Scientist: The target is a CdiI immunity protein domain-containing protein, with the sequence: MIKLMPDYQCFPLWEYDEFGLVANLNPEDLPISKVLIDKLILWSDMYDETLCLDDPINSAFKSIQDERKFKLLGSELFDLLREELTGQYDVIYQS

The starting binder is: MSEKQLKKAFFSYFRQRMRQKFPGEAKQQSPFIVVLTLKTFLAFKPYLSSKEEIRRAVDEFFDEYVNPEFFEEQFREWLAAQ

Predicted complex (target, then binder):
């Protein structure tokens, strides 16, 4: 099972098995298209841009429009991941 | 490895081990955890040049120094000792 979930400075993909979390997965290690890999990296970069290193408690998107764009892209990536990994991995999304 | 690559690899493995040790979601997204990860990386950075060295350093940290009840205090003490 693969979970799509953003985290600061990490890949947005997390592998789970019957015993729990196995790995933070580099998208380049998955059997998915280069286009999808690039989109995942860009999406992760969007999340990292919200990190305020000098004041981490106040990390946030600069606007509600940016947050909505991020969430919309996340839903699109979830659908693409599920499609490209059909028959190989189950995919879940946690925003 | 570049500094950017080392930082990415370190954060990736540190957060993996943190989520494995403390599976509660609230602790995983805490701004405190972000600060801890960065400070830990900066302390280890002079001694790291490969993914294997990152794995050993992070495993040593979580296997030898982390206690779930006293994690914040233990982490601060570990940083002070570096």
């Amino acid at each position: 099972m693969i979970k799509l979930m953003p985290d600061y400075q990490c890949f947005p993909l997390w592998e789970y098995d019957e015993f729990g979390l196995v790995a933070n997965l580099n998208p380049e290690d998955l059997p998915i298209s280069k286009v999808l890999i690039d989109k995942l990296i860009l999406w992760s970069d969007m999340y990292d841009e919200t990190l305020c290193l000098d004041d981490p408690i106040n990390s946030a998107f600069k606007s509600i429009q940016d947050e909505r764009k991020f969430k919309l892209l996340g839903s699109e990536l979830f659908d693409l991941l599920r499609e490209e990994l059909t028959g190989q991995y189950d995919v879940i999304y946690q925003s | 490895m570049s500094e950017k690559q080392l930082k990415k690899a370190f954060f990736s493995y540190f957060r993996q081990r943190m989520r494995q040790k403390f599976p509660g979601e609230a602790k995983q997204q805490s701004p405190f955890i972000v600060v801890l990860t960065l400070k830990t990386f900066l302390a280890f950075k002079p001694y790291l040049s490969s993914k294997e060295e990152i794995r050993r350093a992070v495993d040593e940290f979580f296997d030898e120094y982390v206690n779930p009840e006293f994690f914040e205090e233990q982490f601060r003490e570990w940083l002070a000792a570096q």

Colleague: Every structure and binding effect we discuss is computed rather than measured.

Scientist: True or false: compared with the starting binder, W78F changes binding very little.

Colleague: False; predicted binding improves, and this design becomes the template, the basis for further mutations. In binder helix 4, tryptophan has no stable target contact, while phenylalanine just grazes target P56. The smaller ring may fit more easily, though so faint a contact explains little.

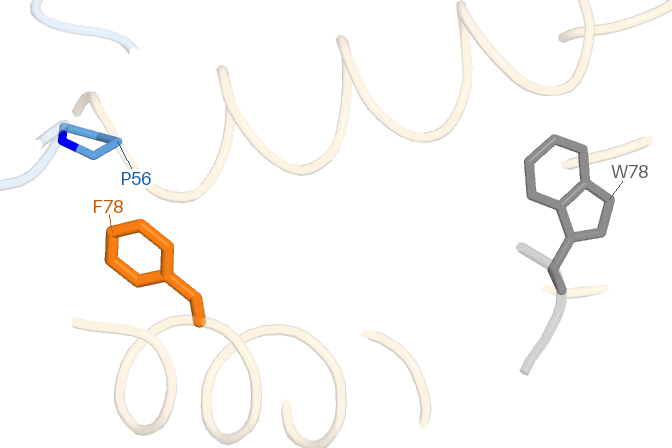
W78F near target P56, with the old binder overlaid on the new pose, the old side chain gray, the new one orange and target residues blue. Throughout, dashed lines are the polar contacts of just the one model drawn; the text goes by what most predictions agree on, which may be fewer bonds.

Scientist: I need a binder at least as good as the template. Does V34D clear that bar?

Colleague: No, it is predicted to fall far short. The helix 2 valine rests against target Y8 and L51. Aspartate keeps those neighbours but brings negative charge close to target D7, so repulsion and the cost of burying a charge probably both hurt.

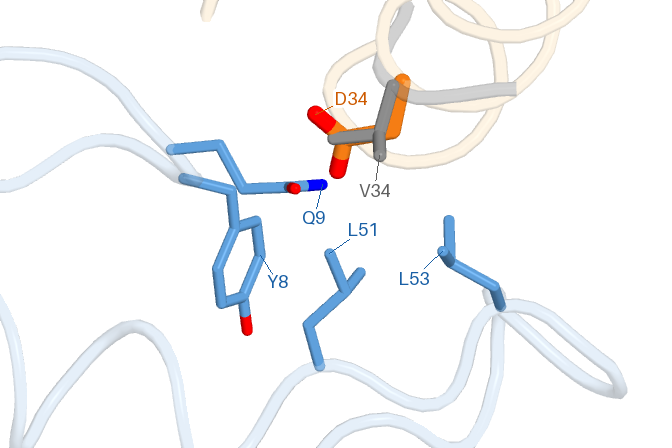
V34D with target Y8, Q9, L51 and L53.

Scientist: How does Q20V affect affinity?

Colleague: Predicted affinity decreases. The helix 1 glutamine touches target L21 and hydrogen-bonds to its backbone. Valine still touches L21, but its side chain cannot form that bond, which likely accounts for the loss.

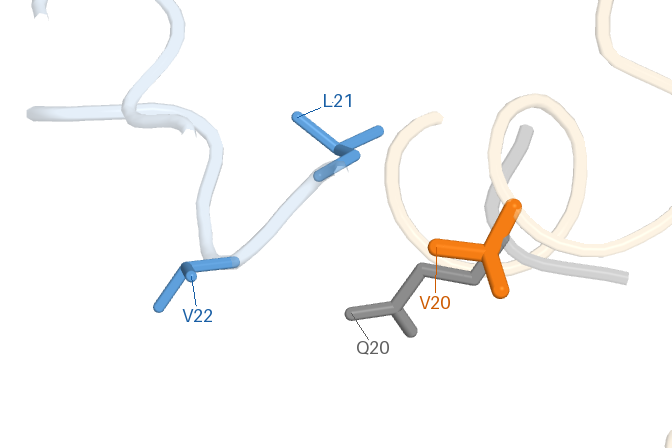
Q20V beside target L21 and V22.

Scientist: What is the impact of Q82I on binding strength?

Colleague: Computed binding strength decreases. The glutamine at the binder's tail lies against target I57, whereas isoleucine finds no lasting partner. Being hydrophobic apparently does not guarantee that a side chain engages a hydrophobic neighbour.

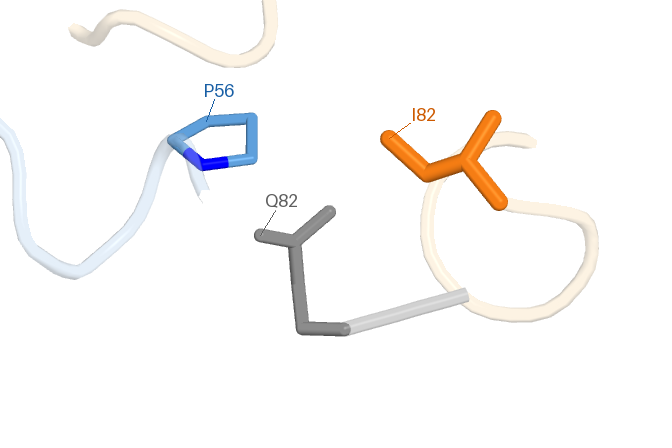
Q82I near target P56, with the old binder overlaid on the new pose.

Scientist: Can you tell me whether P31F improves or worsens binding?

Colleague: Neither; it looks neutral in the predictions, so the template keeps proline. This helix 2 residue meets target P56 and I57, and phenylalanine also reaches Y8 and S59. The wider contact brings no evident benefit.

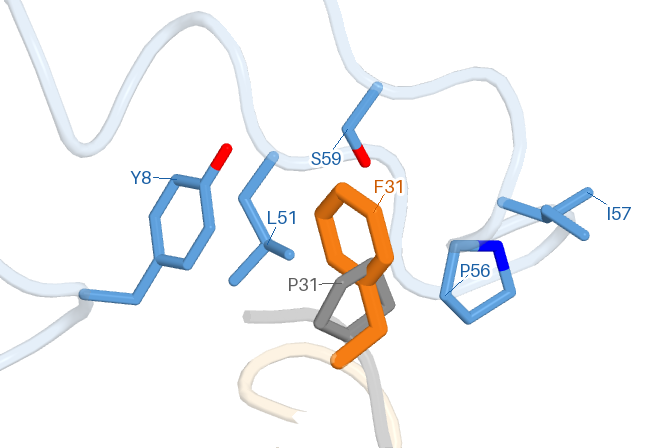
P31F among target Y8, P56, I57 and S59.

Scientist: Does Q16E weaken the interaction?

Colleague: Yes, the modelled interaction weakens greatly. From helix 1, glutamine contacts target A23 and hydrogen-bonds to the backbone of V22 and N24, all in a strand. Glutamate retains the A23 and N24 contacts but loses the V22 bond, plausibly because its side chain can accept hydrogen bonds but cannot donate them.

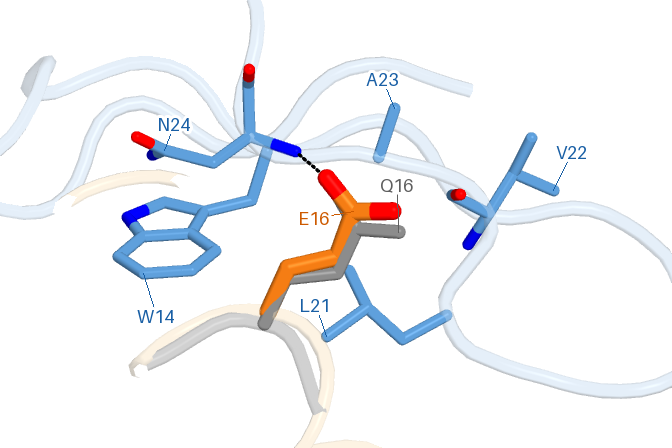
Q16E alongside target V22, A23 and N24.

Scientist: True or false: R19W makes little difference to binding.

Colleague: False; predicted binding deteriorates. The helix 1 arginine forms a salt bridge with target D7 and leans on W14. Tryptophan contacts target W14 and L21 and hydrogen-bonds to D7, but that neutral bond seems a poor substitute for the charge pair.

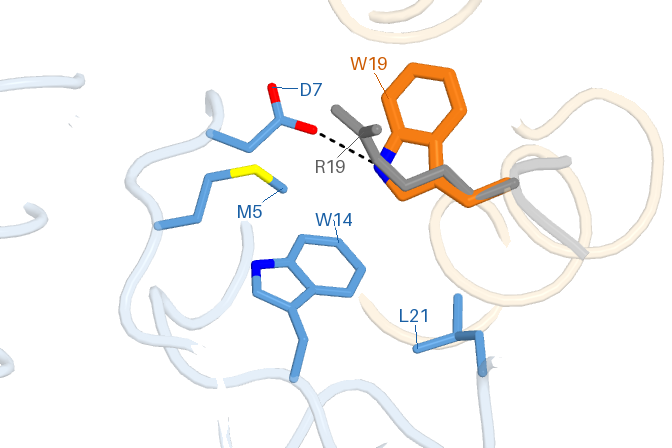
R19W with target D7, W14 and L21.

Scientist: Is the R15V design at least as good as the template?

Colleague: Yes, it is predicted to surpass it, and becomes the template. This helix 1 position trades a salt bridge with target D7 for contact with C10, while binder Q20 gains a hydrogen bond to the target's V22 backbone. With binder R19 already pairing with D7, a compact nonpolar group may be more useful here.

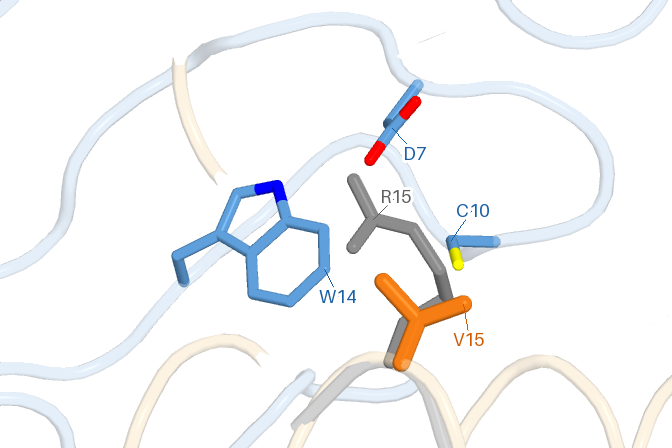
R15V with target D7, C10 and W14.

Scientist: Evaluate the effect of K27E on affinity.

Colleague: Computed affinity increases, and the template takes on K27E. In a binder loop, lysine only brushes target Q94, while glutamate hydrogen-bonds to it and rests against target M5. This probably anchors the loop better. Binder R19 also gains contact with target L21, and binder F78 with target P56.

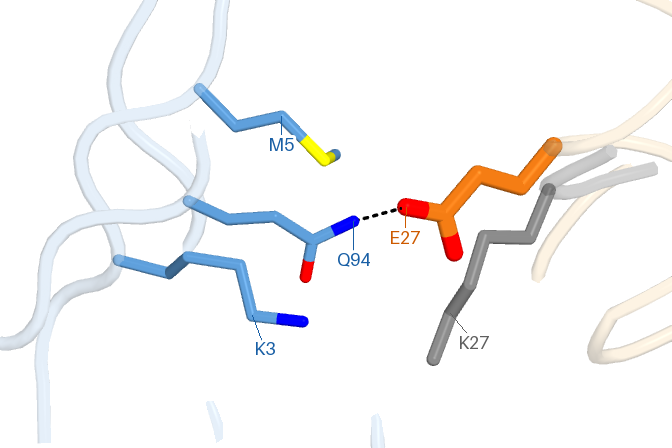
K27E near target K3, M5 and Q94.

Scientist: What does the binder mutation F11I do to binding strength?

Colleague: Predicted binding strength drops sharply. Either side chain meets target Q9 from helix 1, but with isoleucine, binder R19 loses target L21 and binder F78 loses target P56. The aromatic ring may help seat the binder as a whole; the local contact alone does not explain the drop.

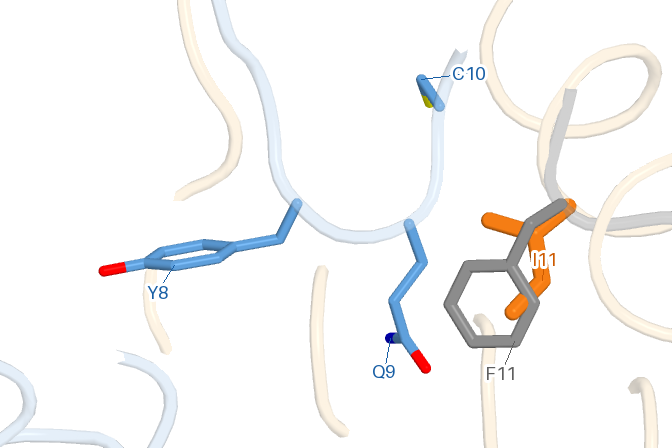
Binder F11I beside target Y8, Q9 and C10.

Scientist: Can you say whether V15I improves or worsens binding to the target?

Colleague: Neither; predicted binding is about the same, and valine stays. Both side chains sit against target C10, suggesting that this helix 1 site tolerates a slightly larger branched group without rewarding it.

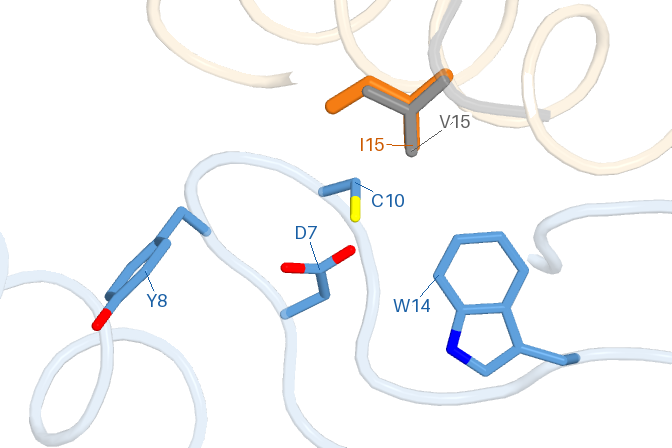
V15I with target D7, Y8, C10 and W14.

Scientist: Does V35W loosen the interaction?

Colleague: Yes, the computed interaction is weaker. The helix 2 valine nestles against target P56, which tryptophan hardly touches, and binder K8 loses its hold on target C10. The bulky ring may fit poorly enough to disturb other parts of the interface.

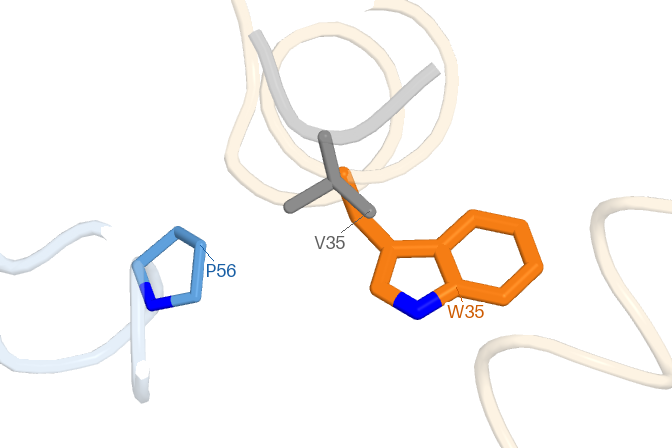
V35W beside target P56.

Scientist: True or false: V35E leaves binding much as it is.

Colleague: False; binding is expected to deteriorate. Glutamate also makes only glancing contact with target P56. Binder L38 loses target L53, and binder F78 loses target P56 and I57. Together with the tryptophan result, this suggests that the site suits something both compact and nonpolar.

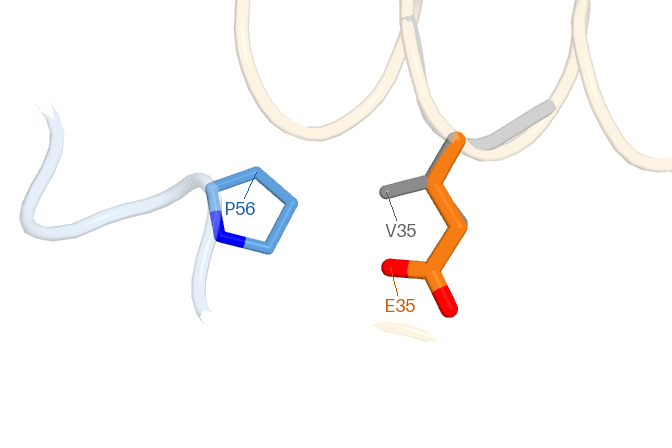
V35E beside target P56.

Scientist: I need to match the template or beat it. Does S12Y manage that?

Colleague: No, the prediction puts it far below. The helix 1 serine touches the target's F11 and hydrogen-bonds to target N24. With tyrosine, the binder cannot be placed reliably, so its contacts are unknown. A large ring may simply not fit where serine does.

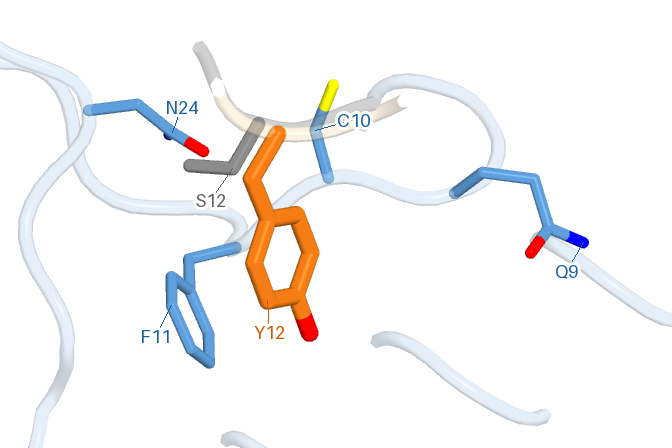
S12Y with target Q9, C10, F11 and N24.

Scientist: What happens to affinity with K8L?

Colleague: Modelled affinity falls steeply. The helix 1 lysine lies along target Q9, C10 and F11 and hydrogen-bonds to the C10 backbone. Leucine still meets target C10 and F11, but loses Q9 and the bond. Lysine's reach and its amino group probably both matter.

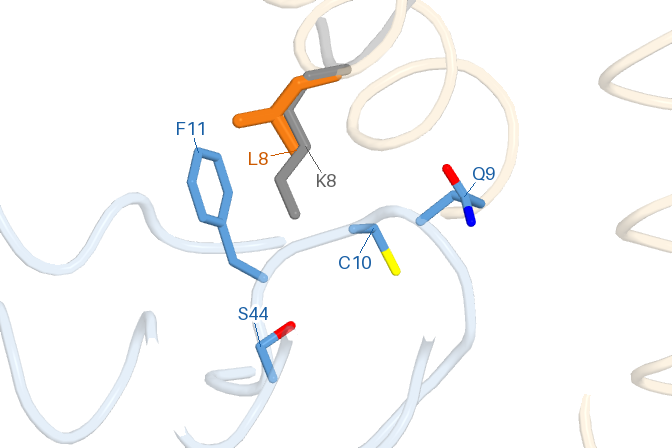
K8L with target Q9, C10, F11 and S44.

Scientist: Identify the impact of V34A on binding strength.

Colleague: Predicted binding strength increases, and V34A joins the template. Alanine keeps valine's contact with target Y8 and gives up L51, while binder S30 and P31 now meet Y8 too. A smaller side chain may let helix 2 settle against that ring, without the charge that aspartate brings.

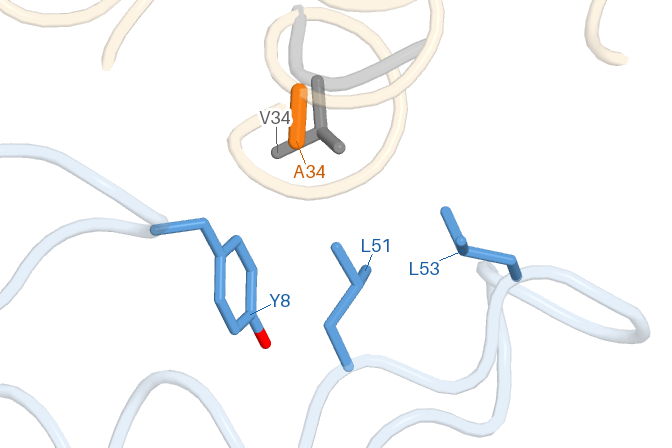
V34A with target Y8, L51 and L53.

Scientist: Can you tell me whether V15W helps or harms binding?

Colleague: It worsens predicted binding. Beyond valine's contact with target C10, tryptophan reaches D7 and W14 and hydrogen-bonds to the Y8 backbone. However, binder K8 and Q20 lose their bonds to the backbone of target C10 and V22, respectively. Its bulk seems to gain local contacts at the expense of others along helix 1.

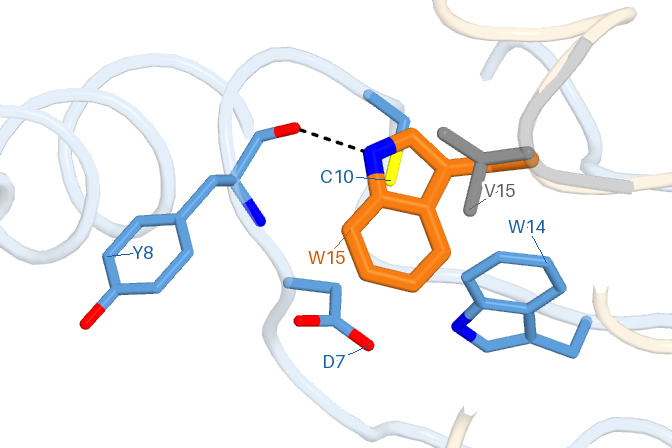
V15W among target D7, Y8, C10 and W14.

Scientist: Does S30N weaken the interaction?

Colleague: Yes, it is predicted to. The helix 2 serine hydrogen-bonds to target D7 and contacts Y8, while asparagine only skims them. Binder E27 also loses target M5 and Q94. The short hydroxyl side chain probably suits this spacing better than an amide.

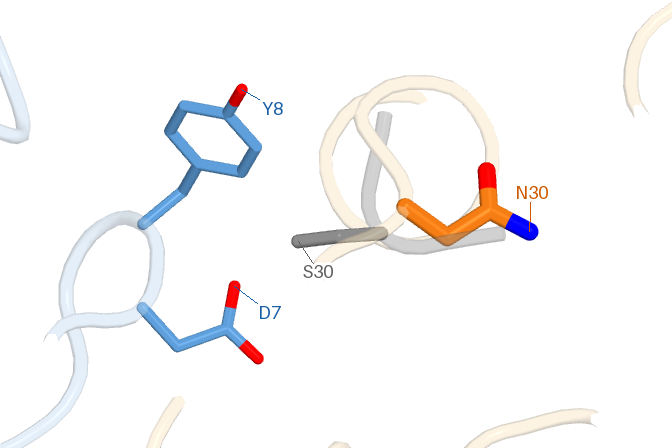
S30N beside target D7 and Y8.

Scientist: Which design is best overall?

Colleague: The one carrying W78F, R15V, K27E and V34A. It is predicted to bind far better than the starting binder, and its interface is modelled with confidence. Its sequence is: MSEKQLKKAFFSYFVQRMRQKFPGEAEQQSPFIAVLTLKTFLAFKPYLSSKEEIRRAVDEFFDEYVNPEFFEEQFREFLAAQ

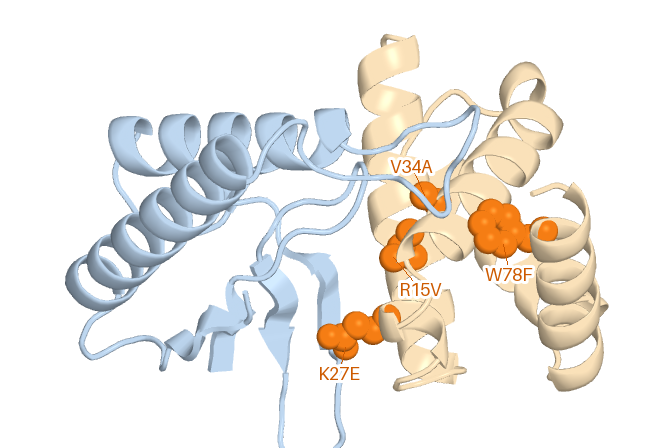
The whole final complex, with the target pale blue, the binder pale orange and the side chains that differ from the start as orange spheres.

Scientist: What does this target want from a binder?

Colleague: Along binder helix 1, the predictions favor side chains that hydrogen-bond to the target's backbone: lysine at 8 for target C10, and glutamines at 16 and 20 for the stretch from target L21 to N24. They also favor an aromatic ring at 11, a small serine at 12, and arginine at 19 to pair with target D7. Position 15 does best with a modest branched side chain, valine or isoleucine.

In helix 2, they favor small residues: serine at 30 for target D7, alanine at 34 against target Y8, and valine at 35 against target P56, while 31 accepts proline or phenylalanine. Elsewhere, they prefer glutamate at 27 for target M5 and Q94, phenylalanine at 78 for target P56 and I57, and glutamine at 82 beside I57.

The predictions argue against acidic residues at binder positions 16, 34 and 35, and against large rings at 12, 15 and 35. They also discourage trading the polar interactions at 8, 19 and 20 for hydrophobic contact.